# Tuning an antibody against a universal stress protein

The target, a universal stress protein from Enterococcus: MISRYKNIMVAVDGSDQSEGAFFEAIGAARRNDAKLYVVQVIDDSSILLNSAQPMDTILAEESQRAKQYLEKLSERGRYPNMEVIQYIGNPKKALTEELPQQYDIDLIYVGATGKGRFQRLLVGSTSGYIVNHAPCNVMVVR

The starting antibody Fv: VH: QVQLVQSGAEVKKPGASVKVSCKAFGYNFIYHAIHWVRQAPGQGLEWVGWILAYDGFTNYAQKFQGRVTMTRDTSISTAYMELSRLRSDDTAVYYCAREIFDFEGIDIWGQGTMVTVSS VL: DIQMTQSPSSVSASVGDRVTIACRASESIGLFLNWYQQRPGKAPQLLIYAASMLQSGVPSRFSGSGSGTDFTLTINSLQPEDFATYYCQQTKKLPHTFGGGTKLEIK

The site lay mostly on two target helices, one running through D16 to E24 and the other through R65 to R76. Together they presented a hydrophobic patch of F22, F23, Y69 and L73, ringed by charged residues such as E19, K72, R76 and nearby R78.

Antibody residues are always marked heavy or light here, and unmarked residues belong to the target. Numbering is sequential along each chain. All structures and effects on binding came from computation rather than measurement. Each candidate was made from, and compared with, the best design so far, called the working design.

## Around the two helices

The first candidate combined heavy D102->H with light M53->Y. The aspartate had rested against G14, and the methionine against R65. Predicted affinity was much lower. Both new residues kept those contacts and added hydrogen bonds, the histidine to the G14 backbone and the tyrosine to E62 and R65. Heavy F101 lost touch with F22, however, so the central packing may have been disturbed.

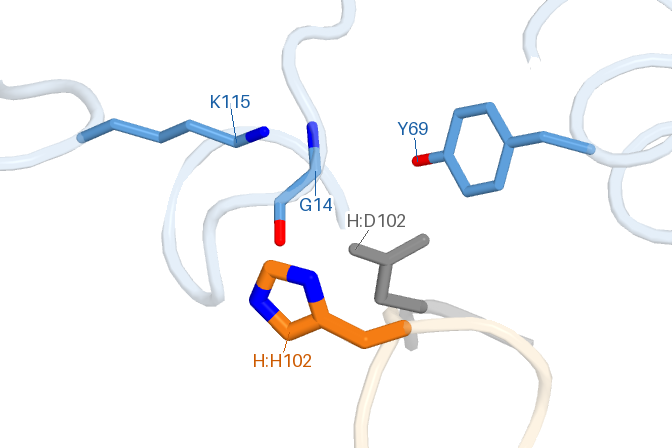
Heavy D102->H, with the old side chain in gray, the new one in orange, and target G14, Y69 and K115 in blue. These views use one predicted model apiece and draw its polar contacts as dashes; the text counts only contacts that most of the models share.

Next came heavy Y31->R, heavy L52->H and light T91->K. The tyrosine had covered G20, F23, E24 and V141 and hydrogen-bonded to E24. The leucine had touched F23, and the threonine's backbone had bonded to K72. This candidate was predicted to bind far more weakly, and it could not be placed reliably on the target. Losing a broad aromatic contact and adding positive charge near K72 were both plausible causes.

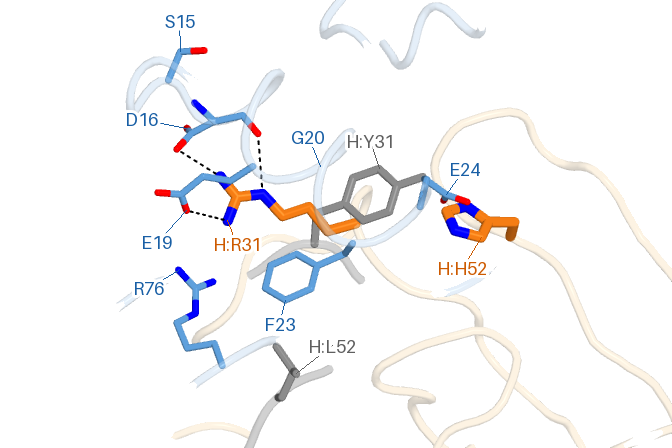
Heavy Y31->R and heavy L52->H near target G20, F23, E24 and R76.

Heavy Y54->R, heavy F57->V and light L31->I replaced a ring on F23, a ring on R78 and a leucine lying across R65 and Q68. Predicted affinity fell steeply. No dependable binding arrangement emerged, though removing two CDR-H2 rings at once may have cost too much packing surface.

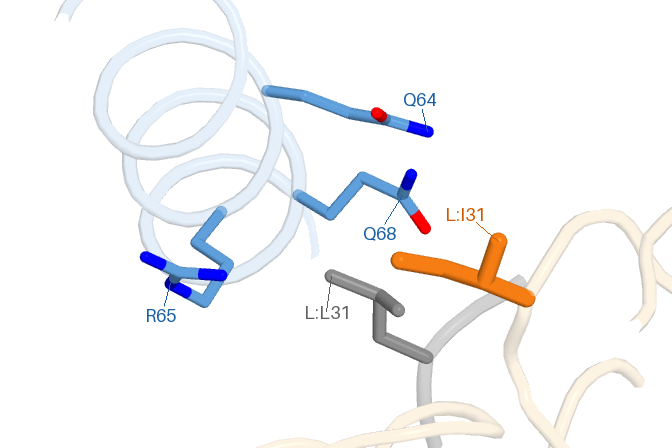
Light L31->I beside target Q64, R65 and Q68.

Another candidate carried heavy H32->F, light G30->A and light Y49->P. The histidine had leaned on D16, the glycine had only grazed Q68, and the framework tyrosine had made no lasting target contact. Binding was predicted to be much weaker. The complex was too uncertain to interpret, although a framework proline could have distorted the support for neighboring loops.

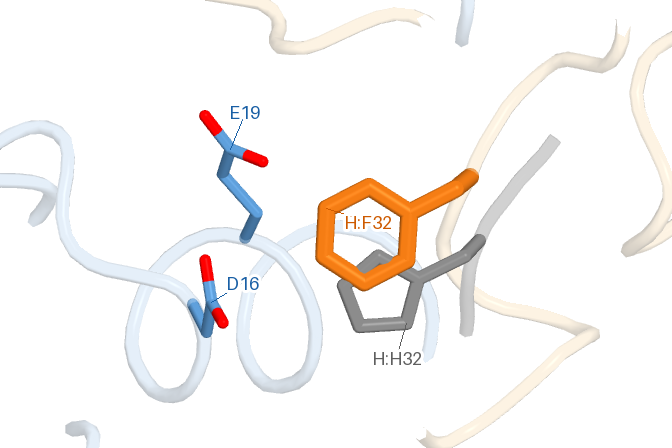
Heavy H32->F beside target D16 and E19.

## CDR-H2 and the basic edge

Heavy L52->Q and heavy F57->Y changed the residues lying against F23 and R78, respectively. The pair was predicted to bind more tightly, and both mutations entered the working design. The glutamine still touched F23 but also hydrogen-bonded to R76, while the tyrosine kept a ring on R78. Nearby, heavy Y54 gained a hydrogen bond to the F23 backbone. Glutamine's short carbon chain and polar tip seemed to suit this border between oily and charged surface, though neither mutation was tested alone.

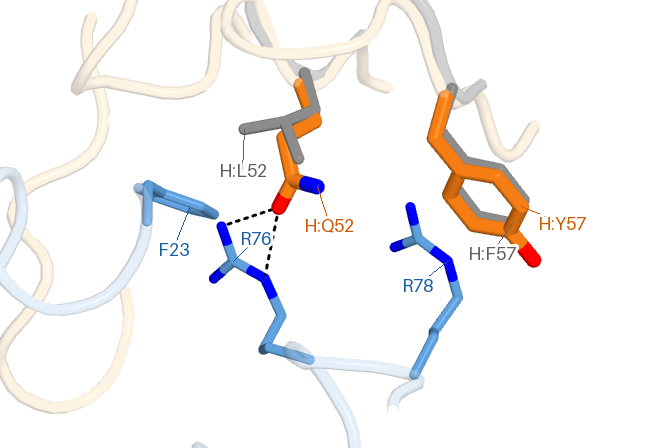
Heavy L52->Q and heavy F57->Y with target F23, R76 and R78.

On that background came heavy Y54->F and heavy E104->G. The tyrosine had touched F23 and bonded to its backbone, and the glutamate had formed salt bridges with K72 and R76. Predicted affinity was far lower. The phenylalanine stayed on F23 without the hydrogen bond, the glycine made no stable contact, and light K92 lost its backbone bond to K72. Removing an acid that served two positive charges was probably the greater cost.

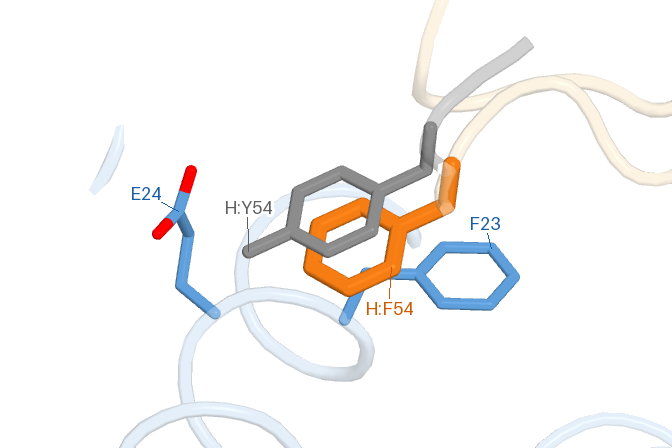
Heavy Y54->F beside target F23 and E24.

Heavy E99->S was paired with light K92->D. The glutamate had formed a salt bridge with R76 while sitting close to the like-charged E19, and the lysine had bonded to K72 through its backbone. The result was predicted to bind more weakly. The aspartate preserved that backbone bond, but the serine scarcely reached R76, and heavy E104 lost its salt bridge to K72. Any relief from repulsion was apparently outweighed by the lost charge pairs.

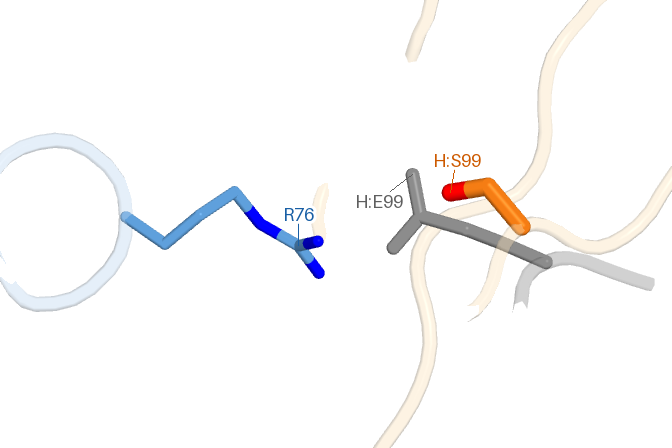
Heavy E99->S beside target R76.

## The hydrophobic center

Heavy Y57->R, heavy I100->V and heavy F101->I arrived together. The tyrosine had lain on R78, and the isoleucine had brushed E19. The phenylalanine had nestled among E19, F22, F23, Y69 and L73, with its backbone bonded to E19. Computed affinity dropped sharply, and the antibody's position became uncertain. An arginine facing R78 or a poorer fit in the central patch could have been responsible.

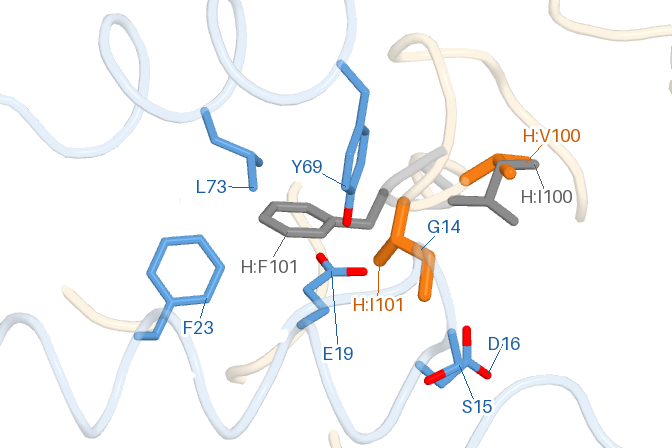
Heavy F101->I and heavy I100->V, overlaid on the working design's pose, with target E19, F23, Y69 and L73.

Heavy F101->I was then combined with heavy Q52->L, changing that same central ring and the glutamine that had touched F23 and bonded to R76. This too was predicted to bind much more weakly. The isoleucine reached E19, Y69, L73 and R76 but missed F22, F23 and the backbone bond to E19. The leucine met R76 without a hydrogen bond, and CDR-H1 lost some packing, although heavy D102 gained a salt bridge to R117. Isoleucine branches close to the backbone, a shape that may have fitted the patch poorly.

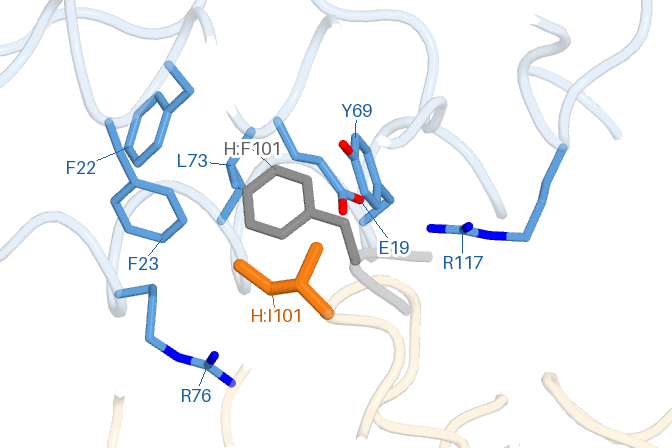
Heavy F101->I among target E19, F22, F23, Y69, L73 and R76.

## The rim of the site

Heavy Y57->P and light L31->K replaced the ring on R78 and the leucine against R65 and Q68. Predicted affinity was much lower, with no trustworthy structure to inspect. Proline may have bent CDR-H2, and lysine would have brought a positive charge close to R65.

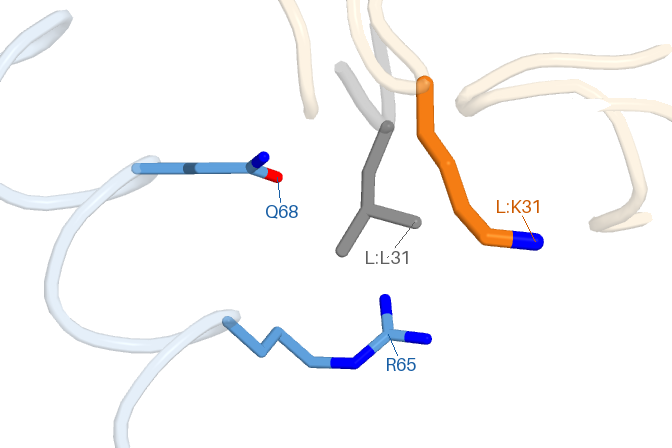
Light L31->K beside target R65 and Q68.

The next candidate made heavy Y31->F and heavy W50->L. In the working design, the tyrosine had touched G20, E24 and V141 and bonded to E24, while the tryptophan had lain against R76. Weaker binding was predicted. The phenylalanine kept G20 and V141 but lost E24, the leucine made no consistent contact, and heavy Q52 lost its bond to R76. Both the hydroxyl and the large ring may therefore have been useful.

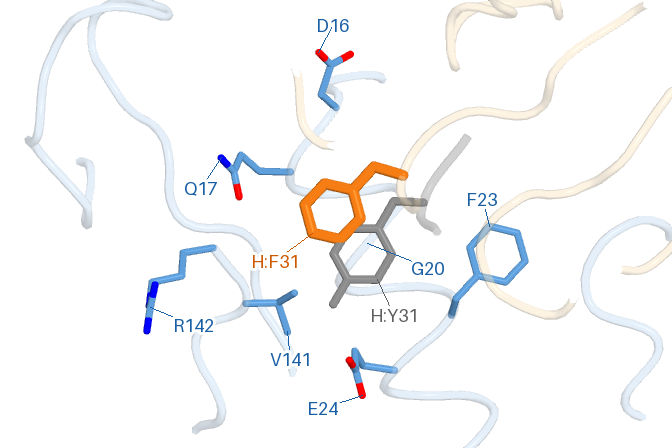
Heavy Y31->F near target G20, F23, E24 and V141.

Heavy Q52->D, heavy D102->Q and light F32->D spanned the site. The glutamine had contacted F23 and R76, the aspartate had touched G14 and by now paired with K115, and the phenylalanine had covered Q68 and K72. The candidate was predicted to bind far more weakly. Without a reliable complex the cause stayed unclear, though trading packing surface for short acids that are costly to bury was one possibility.

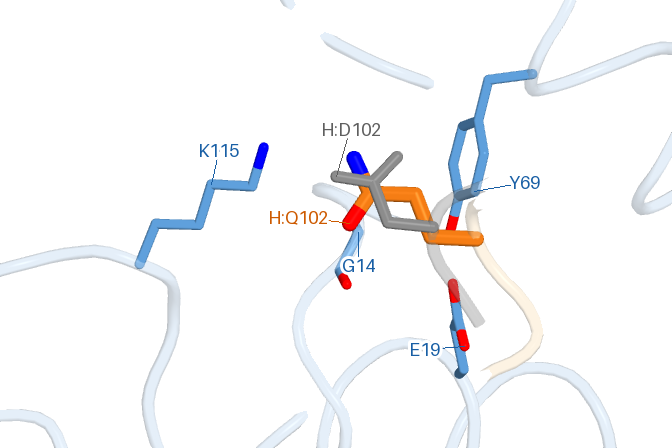
Heavy D102->Q near target G14, E19, Y69 and K115.

Heavy Y57->D and light M53->Y altered residues resting on R78 and R65, respectively. Predicted affinity came out far lower. Both contacts survived, and there were new salt bridges from heavy D57 to R78 and from heavy D102 to R65, plus a hydrogen bond from light Y53 to E62. These contacts did not explain the decline, a reminder that extra polar bonds need not improve an interface.

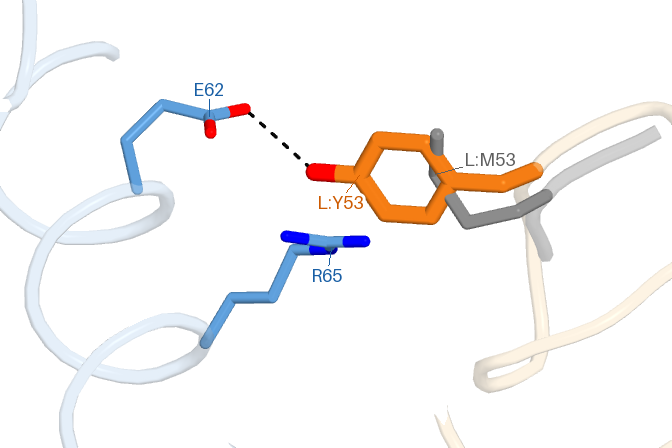
Light M53->Y beside target E62 and R65.

## Across CDR-H2 and CDR-H3

Heavy Y54->F, heavy F101->L and heavy D102->A changed the tyrosine bonded to the F23 backbone, the ring in the hydrophobic center, and the aspartate contacting G14 and K115. Predicted affinity was higher, and all three mutations joined the working design. Heavy F54 stayed against F23. Unlike the earlier isoleucine, heavy L101 retained F22, F23 and the backbone bond to E19, while also touching L73 and R76. Heavy A102 added its own backbone bond to E19.

The interface also spread onto a target loop, as heavy I100 and light Y49 met R117 and heavy F103 met F118. Heavy E99 no longer crowded E19, though light K92 lost its bond to K72. Smaller side chains may have let CDR-H3 settle more closely, but the credit could not be divided among the mutations.

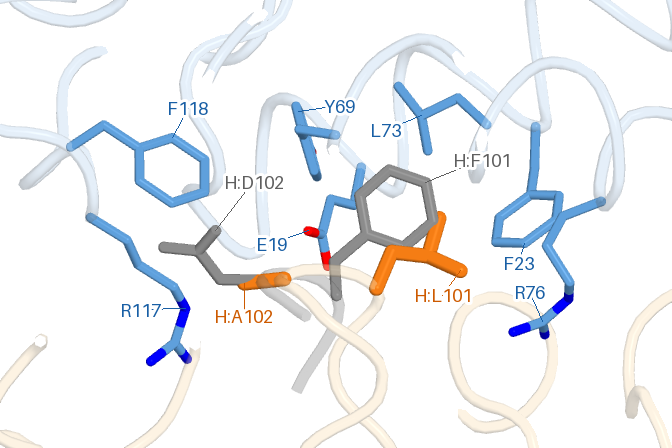
Heavy F101->L and heavy D102->A with target E19, F23, L73, R76, R117 and F118.

Heavy Q52->L, heavy F54->Y and heavy A102->S followed. The first two positions had touched F23, with the glutamine also bonding to R76, and the alanine's backbone had bonded to E19. This combination was predicted to bind more weakly. The serine kept the E19 bond, and the bonds from heavy Y54 to F23 and light K92 to K72 returned. However, the leucine could not hydrogen-bond to R76, and the packing against R117 and F118 disappeared, losses that probably outweighed the gains.

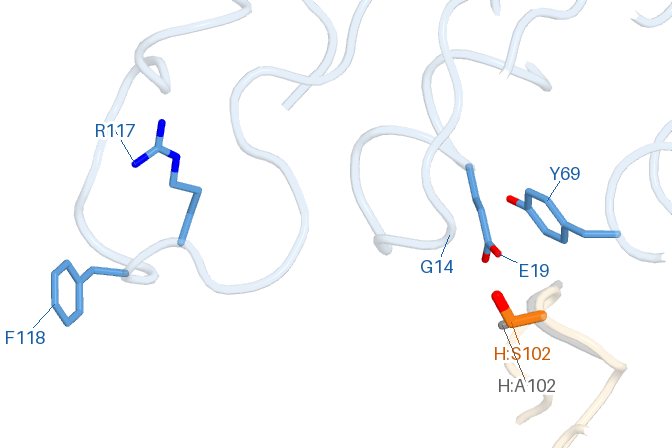
Heavy A102->S near target G14, E19, R117 and F118.

Heavy Y57->F and heavy E99->T changed the ring on R78 and an acid paired with R76. Predicted affinity was lower. The phenylalanine still lay on R78, but the threonine made only glancing contact with R76. Heavy Q52 gained a bond to the R76 backbone, and light K92 a salt bridge to E71. As with serine at heavy position 99, the missing salt bridge to R76 was the likeliest cause.

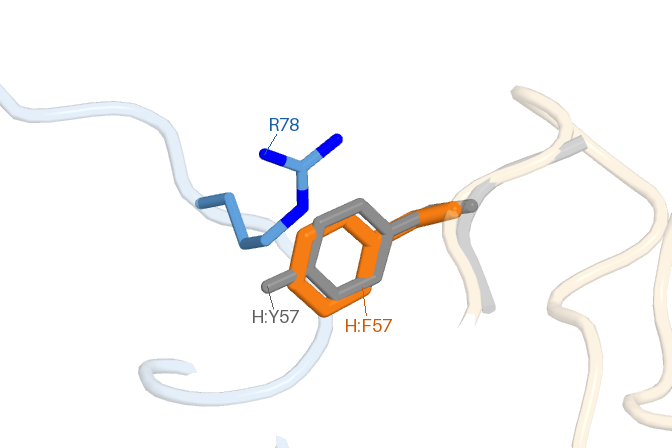
Heavy Y57->F beside target R78.

## What this target wants

The best design carried heavy L52->Q, heavy Y54->F, heavy F57->Y, heavy F101->L and heavy D102->A, with the light chain unchanged. It was predicted to bind much more tightly than the starting antibody, through a confidently modelled interface.

Its sequence: VH: QVQLVQSGAEVKKPGASVKVSCKAFGYNFIYHAIHWVRQAPGQGLEWVGWIQAFDGYTNYAQKFQGRVTMTRDTSISTAYMELSRLRSDDTAVYYCAREILAFEGIDIWGQGTMVTVSS VL: DIQMTQSPSSVSASVGDRVTIACRASESIGLFLNWYQQRPGKAPQLLIYAASMLQSGVPSRFSGSGSGTDFTLTINSLQPEDFATYYCQQTKKLPHTFGGGTKLEIK

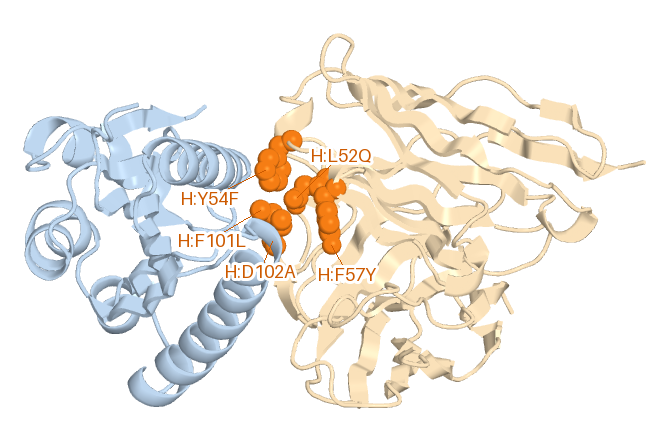
The whole final complex, with the target in pale blue, the antibody in pale orange and side chains that differ from the start as orange spheres.

Because every candidate combined mutations, preferences at single positions remain inferences. At the center, the predictions favored leucine at heavy 101 against F22, F23 and L73, beside a small alanine at heavy 102, with both backbones bonded to E19 and the surrounding loop reaching R117 and F118. Along the basic edge, they favored glutamates at heavy 99 and 104 to meet R76 and K72, supported by glutamine at heavy 52. Around the rim, they favored aromatic rings at heavy 31, 50, 54 and 57, and hydrophobic side chains at light 31 and 32.

The predictions went against candidates that removed either glutamate, put isoleucine at heavy 101, enlarged heavy 102, placed tyrosine at light 53, or introduced proline at heavy 57 or light 49. They also disfavored swapping the rim's packing residues for charged ones, even where a new salt bridge formed.